# Editing a nanobody against a DUF7674 family protein

The target, a DUF7674 family protein from Achromobacter: MMEVLRGFVNKFRQCEFIRCGLEDEVEYWGEDIPVMLLFARIGREIVENFDKTPLETRRWIFSLIEEGMSDPDLNLQNHVATGLLEALDGSMKRDGYAMGDEISCQLGKQSQEYLVEWQKWSN

The starting nanobody, numbered sequentially: EVQLVESGGGLVQPGRSLTLSCAASGFTSSPDLMGWYRQAPGKQRELVAAIFSGYTEYADSVKGRFTISRDNAKNSIYLQMNSLRPEDTALYYCAAHHLVGGDYYWGQGTQVTVSS

Modelled complex:
Amino acid sequence: MMEVLRGFVNKFRQCEFIRCGLEDEVEYWGEDIPVMLLFARIGREIVENFDKTPLETRRWIFSLIEEGMSDPDLNLQNHVATGLLEALDGSMKRDGYAMGDEISCQLGKQSQEYLVEWQKWSN
Amino acid sequence: EVQLVESGGGLVQPGRSLTLSCAASGFTSSPDLMGWYRQAPGKQRELVAAIFSGYTEYADSVKGRFTISRDNAKNSIYLQMNSLRPEDTALYYCAAHHLVGGDYYWGQGTQVTVSS
Repeated sequence: MMEVLRGFVNKFRQCEFIRCGLEDEVEYWGEDIPVMLLFARIGREIVENFDKTPLETRRWIFSLIEEGMSDPDLNLQNHVATGLLEALDGSMKRDGYAMGDEISCQLGKQSQEYLVEWQKWSN
Repeated sequence: EVQLVESGGGLVQPGRSLTLSCAASGFTSSPDLMGWYRQAPGKQRELVAAIFSGYTEYADSVKGRFTISRDNAKNSIYLQMNSLRPEDTALYYCAAHHLVGGDYYWGQGTQVTVSS
């Protein structure tokens, strides 16, 4: 159960700024950090580092997100959706952030559909 | 200003129960995740239980004995601690987290001592 969630998080460690962010979370909270916080940190790191991320890495990151949103494990889908994607959406909508439209265009179909529905709920 | 205030700690005998409460105030938006951490002397702080919406996580050492719950109307979380053991002795902290922005908030802690 937790093995699937942590395994998915670990796939993002190939990206240095994500790996560093995850390590900072674990250093602050401890090794038994609630896994939802790791998903949220990934979303924030993507937004914070988007302008410095090469196109090939962007494509890889967004394909992993879509892989999670399309996974038959509904617990994994929920963590990607409510943890990663909601943190990503909130972070890119902060005042003065310029890359929100570009991020939105790179999201896969399942991810885009989730955020459209979530935004209707949050107005 | 944001405050997390714990209560309910005390000295109890092994096998007995306690309920911890944490009242949150001063947030402009409700925290997404709240939880309980504990730290015993000479040990690192460890997660006890966390709650996010309806999702809960527990440390293996407390599963089946401790239950976290949240009352959104009172903006509070609780930790029901049953079958207490001496190794549960620690300072118990309430924590809160906004997933967007990454803000962390801590209470001052409430002492739980399990001893004969």

All structures and binding outcomes here are computed predictions, not assay results.

## 1. L33Y, L99F

Problem: Binder L33, in CDR1, touches target L37, while L99, in CDR3, meets target A40 and R44. Do L33Y and L99F enhance binding?

Solution: Yes, predicted binding improves greatly, and this mutant becomes the baseline. Y33 adds target W29 and P34. F99 adds target L37 and A87 but loses a backbone hydrogen bond to R44. One or both rings probably cover this hydrophobic surface better.

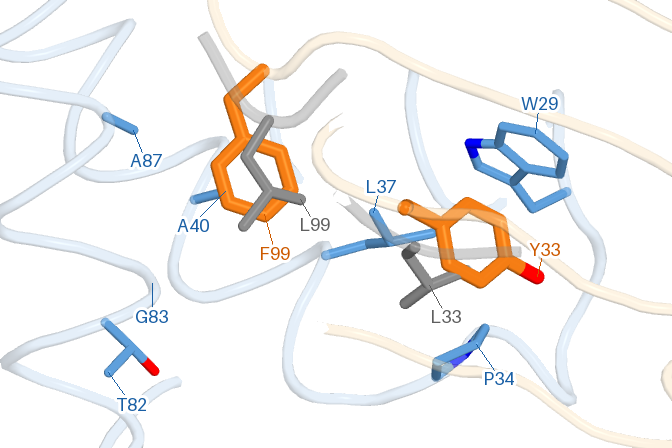
L99F and L33Y near target W29, L37 and A87, with old side chains gray, new ones orange and target residues blue. Only one of the repeated predictions is pictured each time, with dashes for its possible hydrogen bonds; the text counts only contacts that most of the models share.

## 2. Y33F, H97V, Y104L

Problem: Binder Y33, H97 and Y104 all touch target W29, and Y104 hydrogen-bonds to target E25. What is the effect of Y33F, H97V and Y104L?

Solution: Strongly negative, by prediction. No reliable bound structure emerges, so contacts cannot explain why.

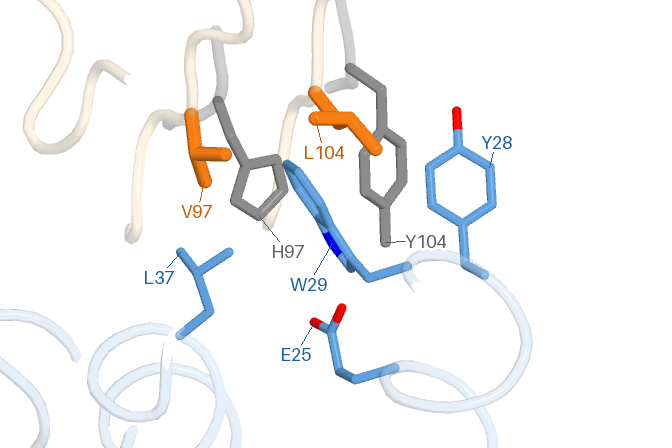
Y104L and H97V near target E25, Y28 and W29.

## 3. P31I, Y33L, H97Y

Problem: Binder P31 has no stable contact, while Y33 and H97 share target W29. Do P31I, Y33L and H97Y hurt or help?

Solution: They hurt predicted binding. I31 stays unengaged, Y97 gains a hydrogen bond to target E25, and L33 keeps only target L37. The lost packing may outweigh the new bond.

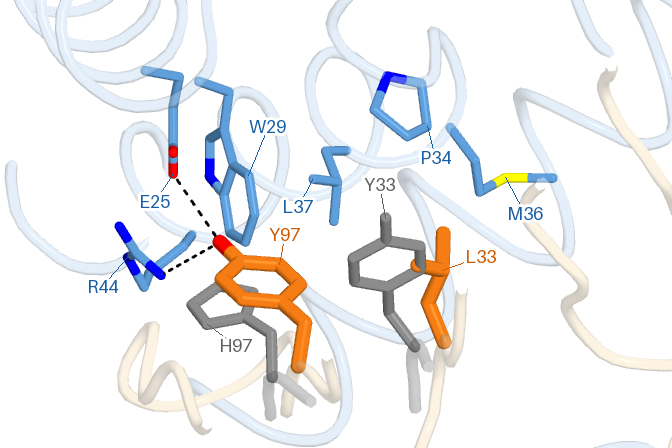
H97Y and Y33L near target E25, W29 and L37.

## 4. Y55D, E57N, F99L

Problem: In CDR2, Y55 touches target M36 and H79, and E57 touches target P34. Binder F99 covers target L37, A40 and A87. Do Y55D, E57N and F99L strengthen or weaken binding?

Solution: They are predicted to weaken it greatly. The binder's placement is uncertain, but removing two rings plausibly costs hydrophobic packing.

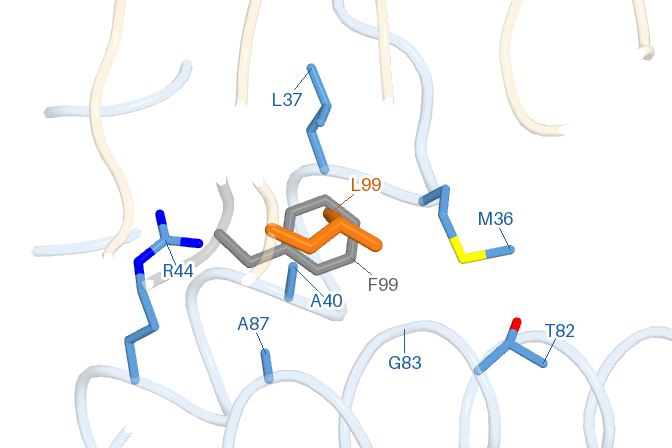
F99L near target L37, A40 and A87.

## 5. Y55W, G102S, Y104V

Problem: Binder Y55 meets target H79, G102 grazes target R44, and Y104 rests on target Y28 and W29. Would Y55W, G102S and Y104V compromise the hold?

Solution: Yes, severely, in the prediction. Without a dependable complex, the cause stays open.

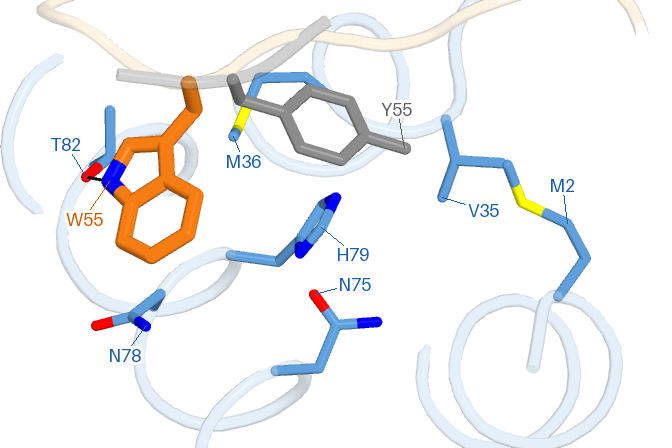
Y55W near target M36, N78 and H79.

## 6. F52Y, A95K

Problem: F52, in CDR2, lies against target P34, M36 and L37, and A95, in CDR3, against target W29. Do F52Y and A95K enhance binding?

Solution: No, predicted binding falls sharply, with no clear docking arrangement. A long, charged lysine may not fit beside target W29.

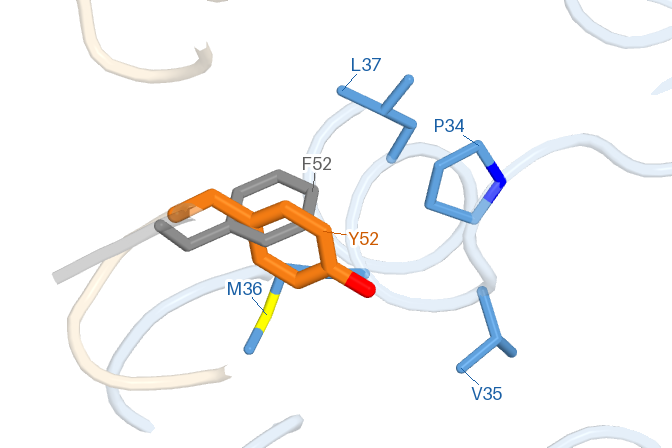
F52Y laid onto the baseline's pose, near target P34, M36 and L37.

## 7. Y33L, Y55V, G102D

Problem: Binder Y33 reaches target W29, Y55 spans target M36 and H79, and G102 brushes target R44. What is the effect of Y33L, Y55V and G102D?

Solution: The predicted effect is strongly negative. D102 forms a salt bridge with target R44, but L33 loses target W29 and V55 loses target H79. The charge pair apparently cannot replace that packing.

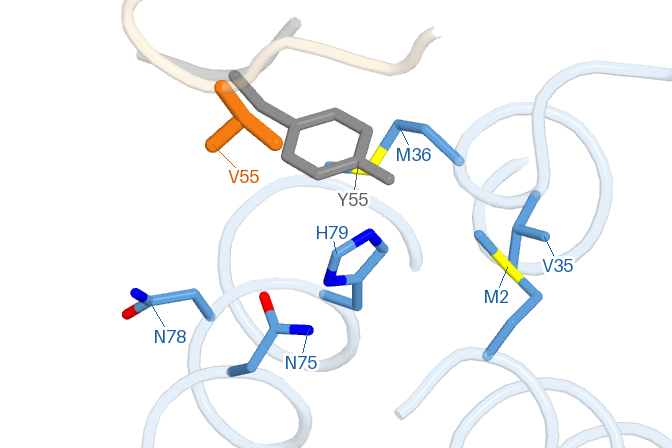
Y55V near target M36 and H79.

## 8. F52W, Y104V

Problem: Binder F52 covers target P34, M36 and L37, and Y104 contacts target E25, Y28 and W29. Do F52W and Y104V hurt or help?

Solution: They hurt predicted binding badly. Tryptophan may be too bulky here, though there is no trustworthy structure to check.

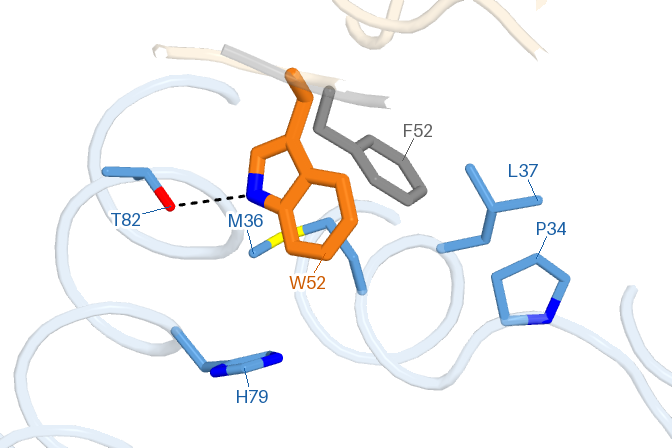
F52W near target P34, M36 and L37.

## 9. F99I, V100H, Y104F

Problem: In CDR3, F99 touches target L37, A40 and A87; V100 meets target G90, S91 and R94; and Y104 bonds to target E25. Do F99I, V100H and Y104F strengthen or weaken binding?

Solution: They are predicted to weaken it substantially. The complex is unresolved, but branched isoleucine may substitute poorly for a flat ring.

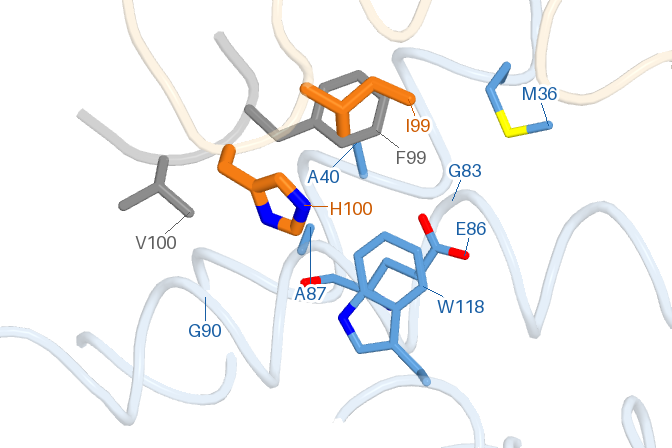
F99I and V100H near target A40, A87 and G90.

## 10. H97V, V100D

Problem: Binder H97 touches target W29, and V100 touches target G90, S91 and R94. Would H97V and V100D compromise the hold?

Solution: Yes, the modelled hold is far weaker. V97 retains target W29. D100 keeps target G90 and makes a backbone hydrogen bond with target S91, but loses target R94. Partly burying its carboxylate may be costly.

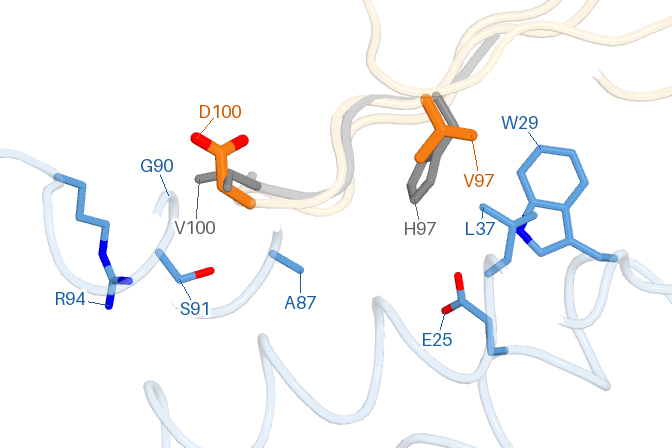
V100D and H97V near target W29, G90 and S91.

## 11. Y33L, E57T

Problem: Binder Y33 covers target W29, P34 and L37, and E57 also touches target P34. Do Y33L and E57T enhance binding?

Solution: No, computed binding drops steeply, leaving no credible interface to interpret.

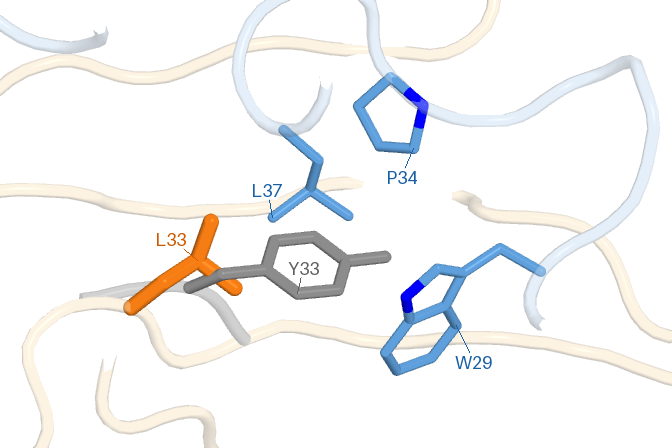
Y33L near target W29, P34 and L37.

## 12. V100A, G101T, Y104S

Problem: Binder V100 contacts target G90, S91 and R94; G101 skims target R44; and Y104 bonds to target E25. What is the effect of V100A, G101T and Y104S?

Solution: Positive, by prediction, and all three enter the baseline. A100 keeps only target G90, T101 still skims target R44, and S104 stays against target Y28 and W29 without the E25 bond. These reduced contacts do not explain the gain.

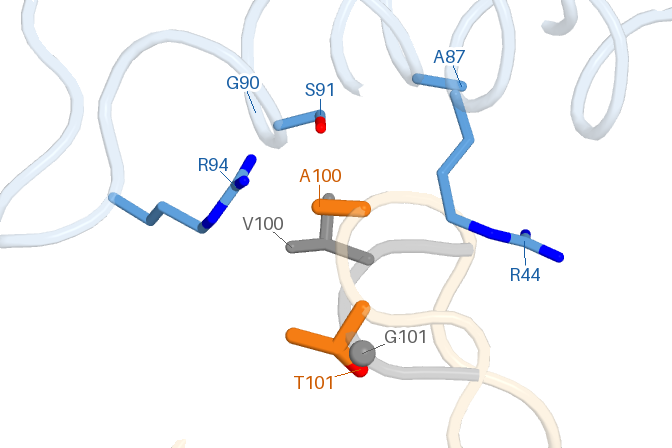
V100A and G101T near target R44 and G90.

## 13. Y33I, A95W, H97R

Problem: Binder Y33, A95 and H97 cluster around target W29. Do Y33I, A95W and H97R hurt or help?

Solution: They hurt predicted binding greatly. I33 keeps only target L37, while W95 spreads across target W29, P34 and L37. R97 pairs with target E25 but approaches the target's positive R44. Crowding or repulsion may outweigh the added contacts.

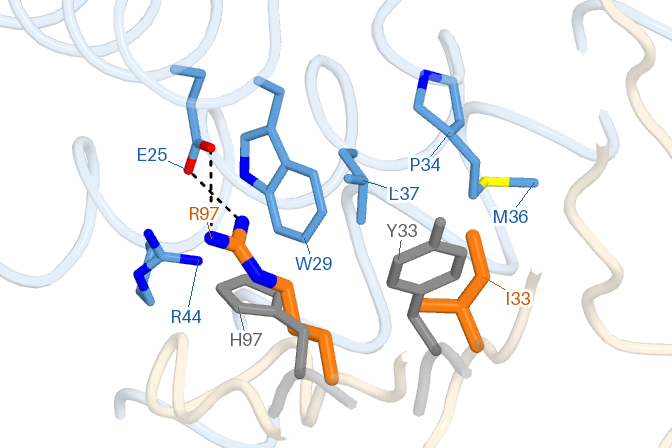
H97R and Y33I near target E25, L37 and R44.

## 14. Y33W, E57G

Problem: Binder Y33 and E57 both lean on target P34. Do Y33W and E57G strengthen or weaken binding?

Solution: They are predicted to weaken it sharply, and no convincing complex forms. Extra bulk at 33 or the missing side chain at 57 could be responsible.

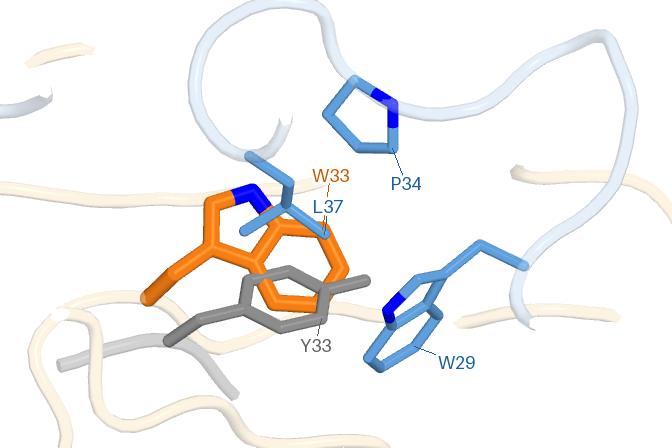
Y33W near target W29, P34 and L37.

## 15. F52L, A95G, T101L

Problem: Binder F52 contacts target P34, M36 and L37; A95 touches target W29; and T101 grazes target R44. Would F52L, A95G and T101L compromise the hold?

Solution: Yes, a much weaker hold is expected. The geometry is uncertain, but trimming binder positions 52 and 95 may remove useful packing.

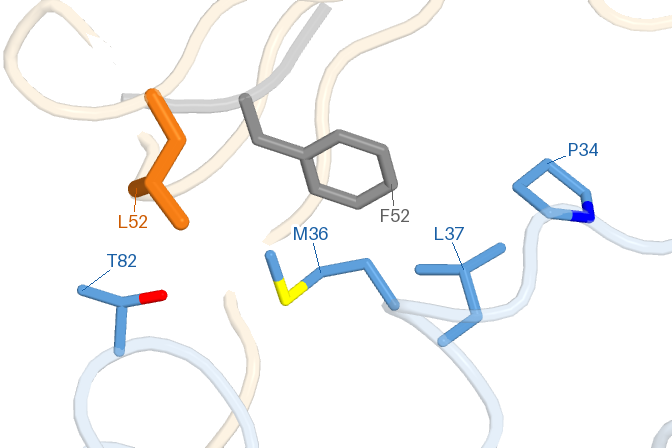
F52L near target P34, M36 and L37.

## 16. Y33W, A95V, A100H

Problem: Binder Y33 and A95 share target W29, and A100 sits on target G90. Do Y33W, A95V and A100H enhance binding?

Solution: No, predicted binding is greatly reduced. All three keep their partners and H100 adds target A87, but binder F52 shifts from target P34 and L37 to T82. The larger side chains may disturb the fit.

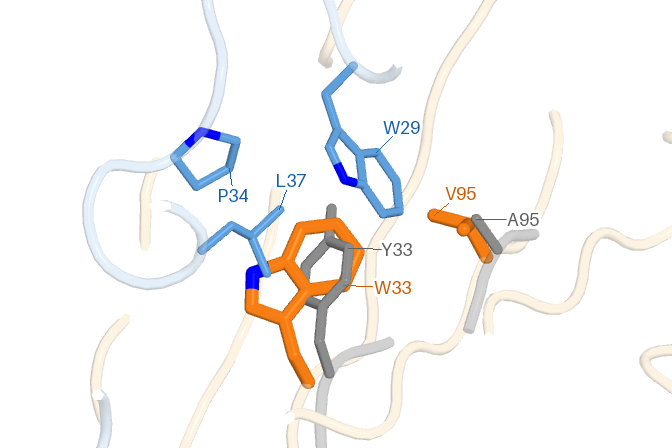
Y33W and A95V near target W29, P34 and L37.

## 17. Y33L, F52Y, H97V

Problem: Binder Y33 and H97 touch target W29, and F52 covers target P34, M36 and L37. What is the effect of Y33L, F52Y and H97V?

Solution: The predicted effect is positive, making this mutant the baseline. L33 gives up target W29, V97 adds target L37, and Y52 lies against target M36 and H79, hydrogen-bonding to the histidine. That bond may contribute. Each edit appeared earlier in a losing mutant, so the combination seems to matter.

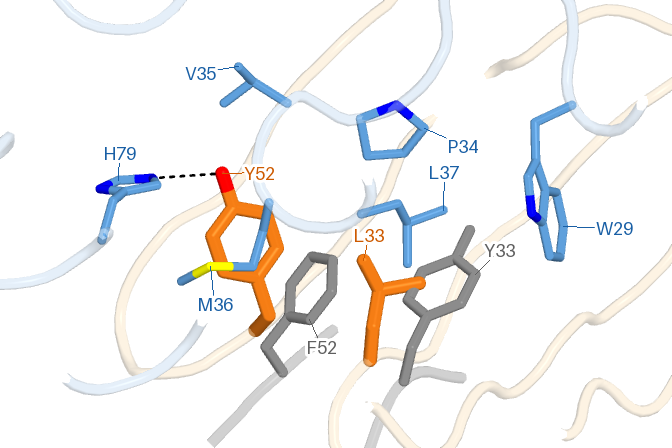
F52Y and Y33L near target M36, L37 and H79.

## 18. Y55K, F99Y, A100E

Problem: Binder Y55 now hydrogen-bonds to target N75 and N78; F99 spans target M36, L37, A40, G83 and A87; and A100 meets target G90. Do Y55K, F99Y and A100E hurt or help?

Solution: They hurt modelled binding severely. Y99 and E100 keep their contacts, but K55 only touches target N78. The lost hydrogen bonds, or new polar groups against nonpolar surface, may explain the drop.

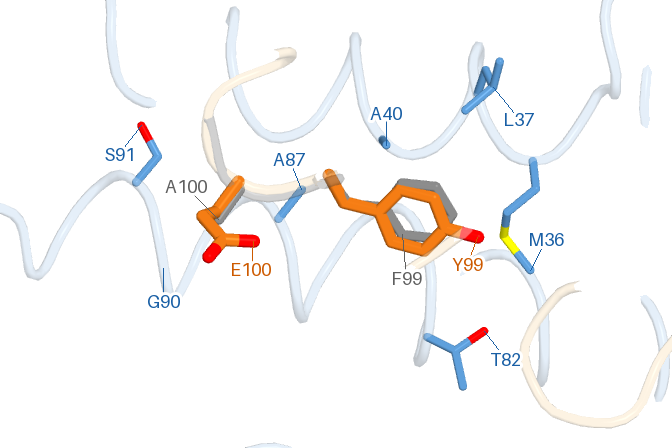
F99Y and A100E near target A40, A87 and G90.

## 19. S53L, Y55I, F99A

Problem: S53, in CDR2, brushes target T82; Y55 bonds to target N75 and N78; and F99 covers the patch around target A40. Do S53L, Y55I and F99A strengthen or weaken binding?

Solution: They are predicted to weaken it greatly. L53 only grazes target T82 and E86, I55 touches target M36, and A99 retains just a backbone hydrogen bond to target R44. Losing both aromatic side chains is the likely cause.

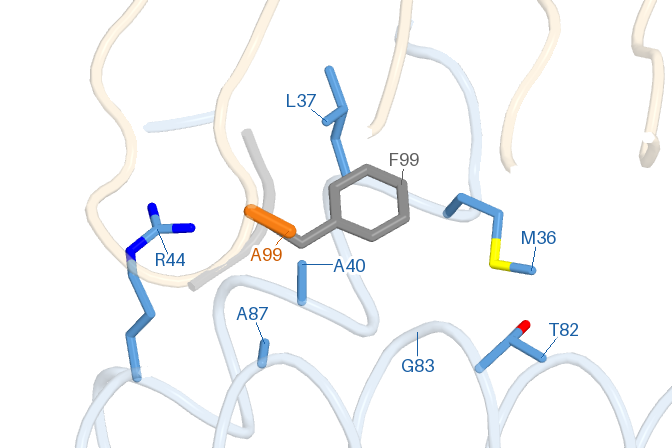
F99A near target L37, A40 and R44.

## What this target wants

Mutant 17 is the best overall, with far better predicted binding than the start. It carries F52Y, H97V, L99F, V100A, G101T and Y104S, with leucine restored at 33.

Its sequence: EVQLVESGGGLVQPGRSLTLSCAASGFTSSPDLMGWYRQAPGKQRELVAAIYSGYTEYADSVKGRFTISRDNAKNSIYLQMNSLRPEDTALYYCAAVHFATGDSYWGQGTQVTVSS

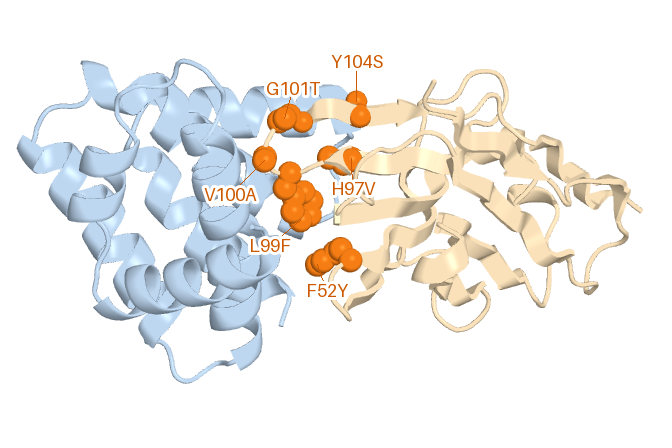
The final complex, with the target pale blue, the binder pale orange and side chains that differ from the start as orange spheres.

The predictions favor phenylalanine at binder position 99, on the hydrophobic patch around target L37, A40 and A87. They also favor tyrosines at binder 52 and 55, which combine packing with hydrogen bonds to target H79, N75 and N78.

Around target W29, P34 and L37, they favor the binder's small A95 with aliphatic L33 and V97, supported by framework Y37, L47 and W106. Binder E57 bonds to the backbone of target V35, alanine at 100 suits target G90, and serine suffices at binder 104.

The predictions disfavor replacing binder Y55, E57, A95 or F99, placing tryptophan at 33 or 52, and putting histidine or an acid at 100. Every mutant combines edits, so these single-position preferences remain inferences.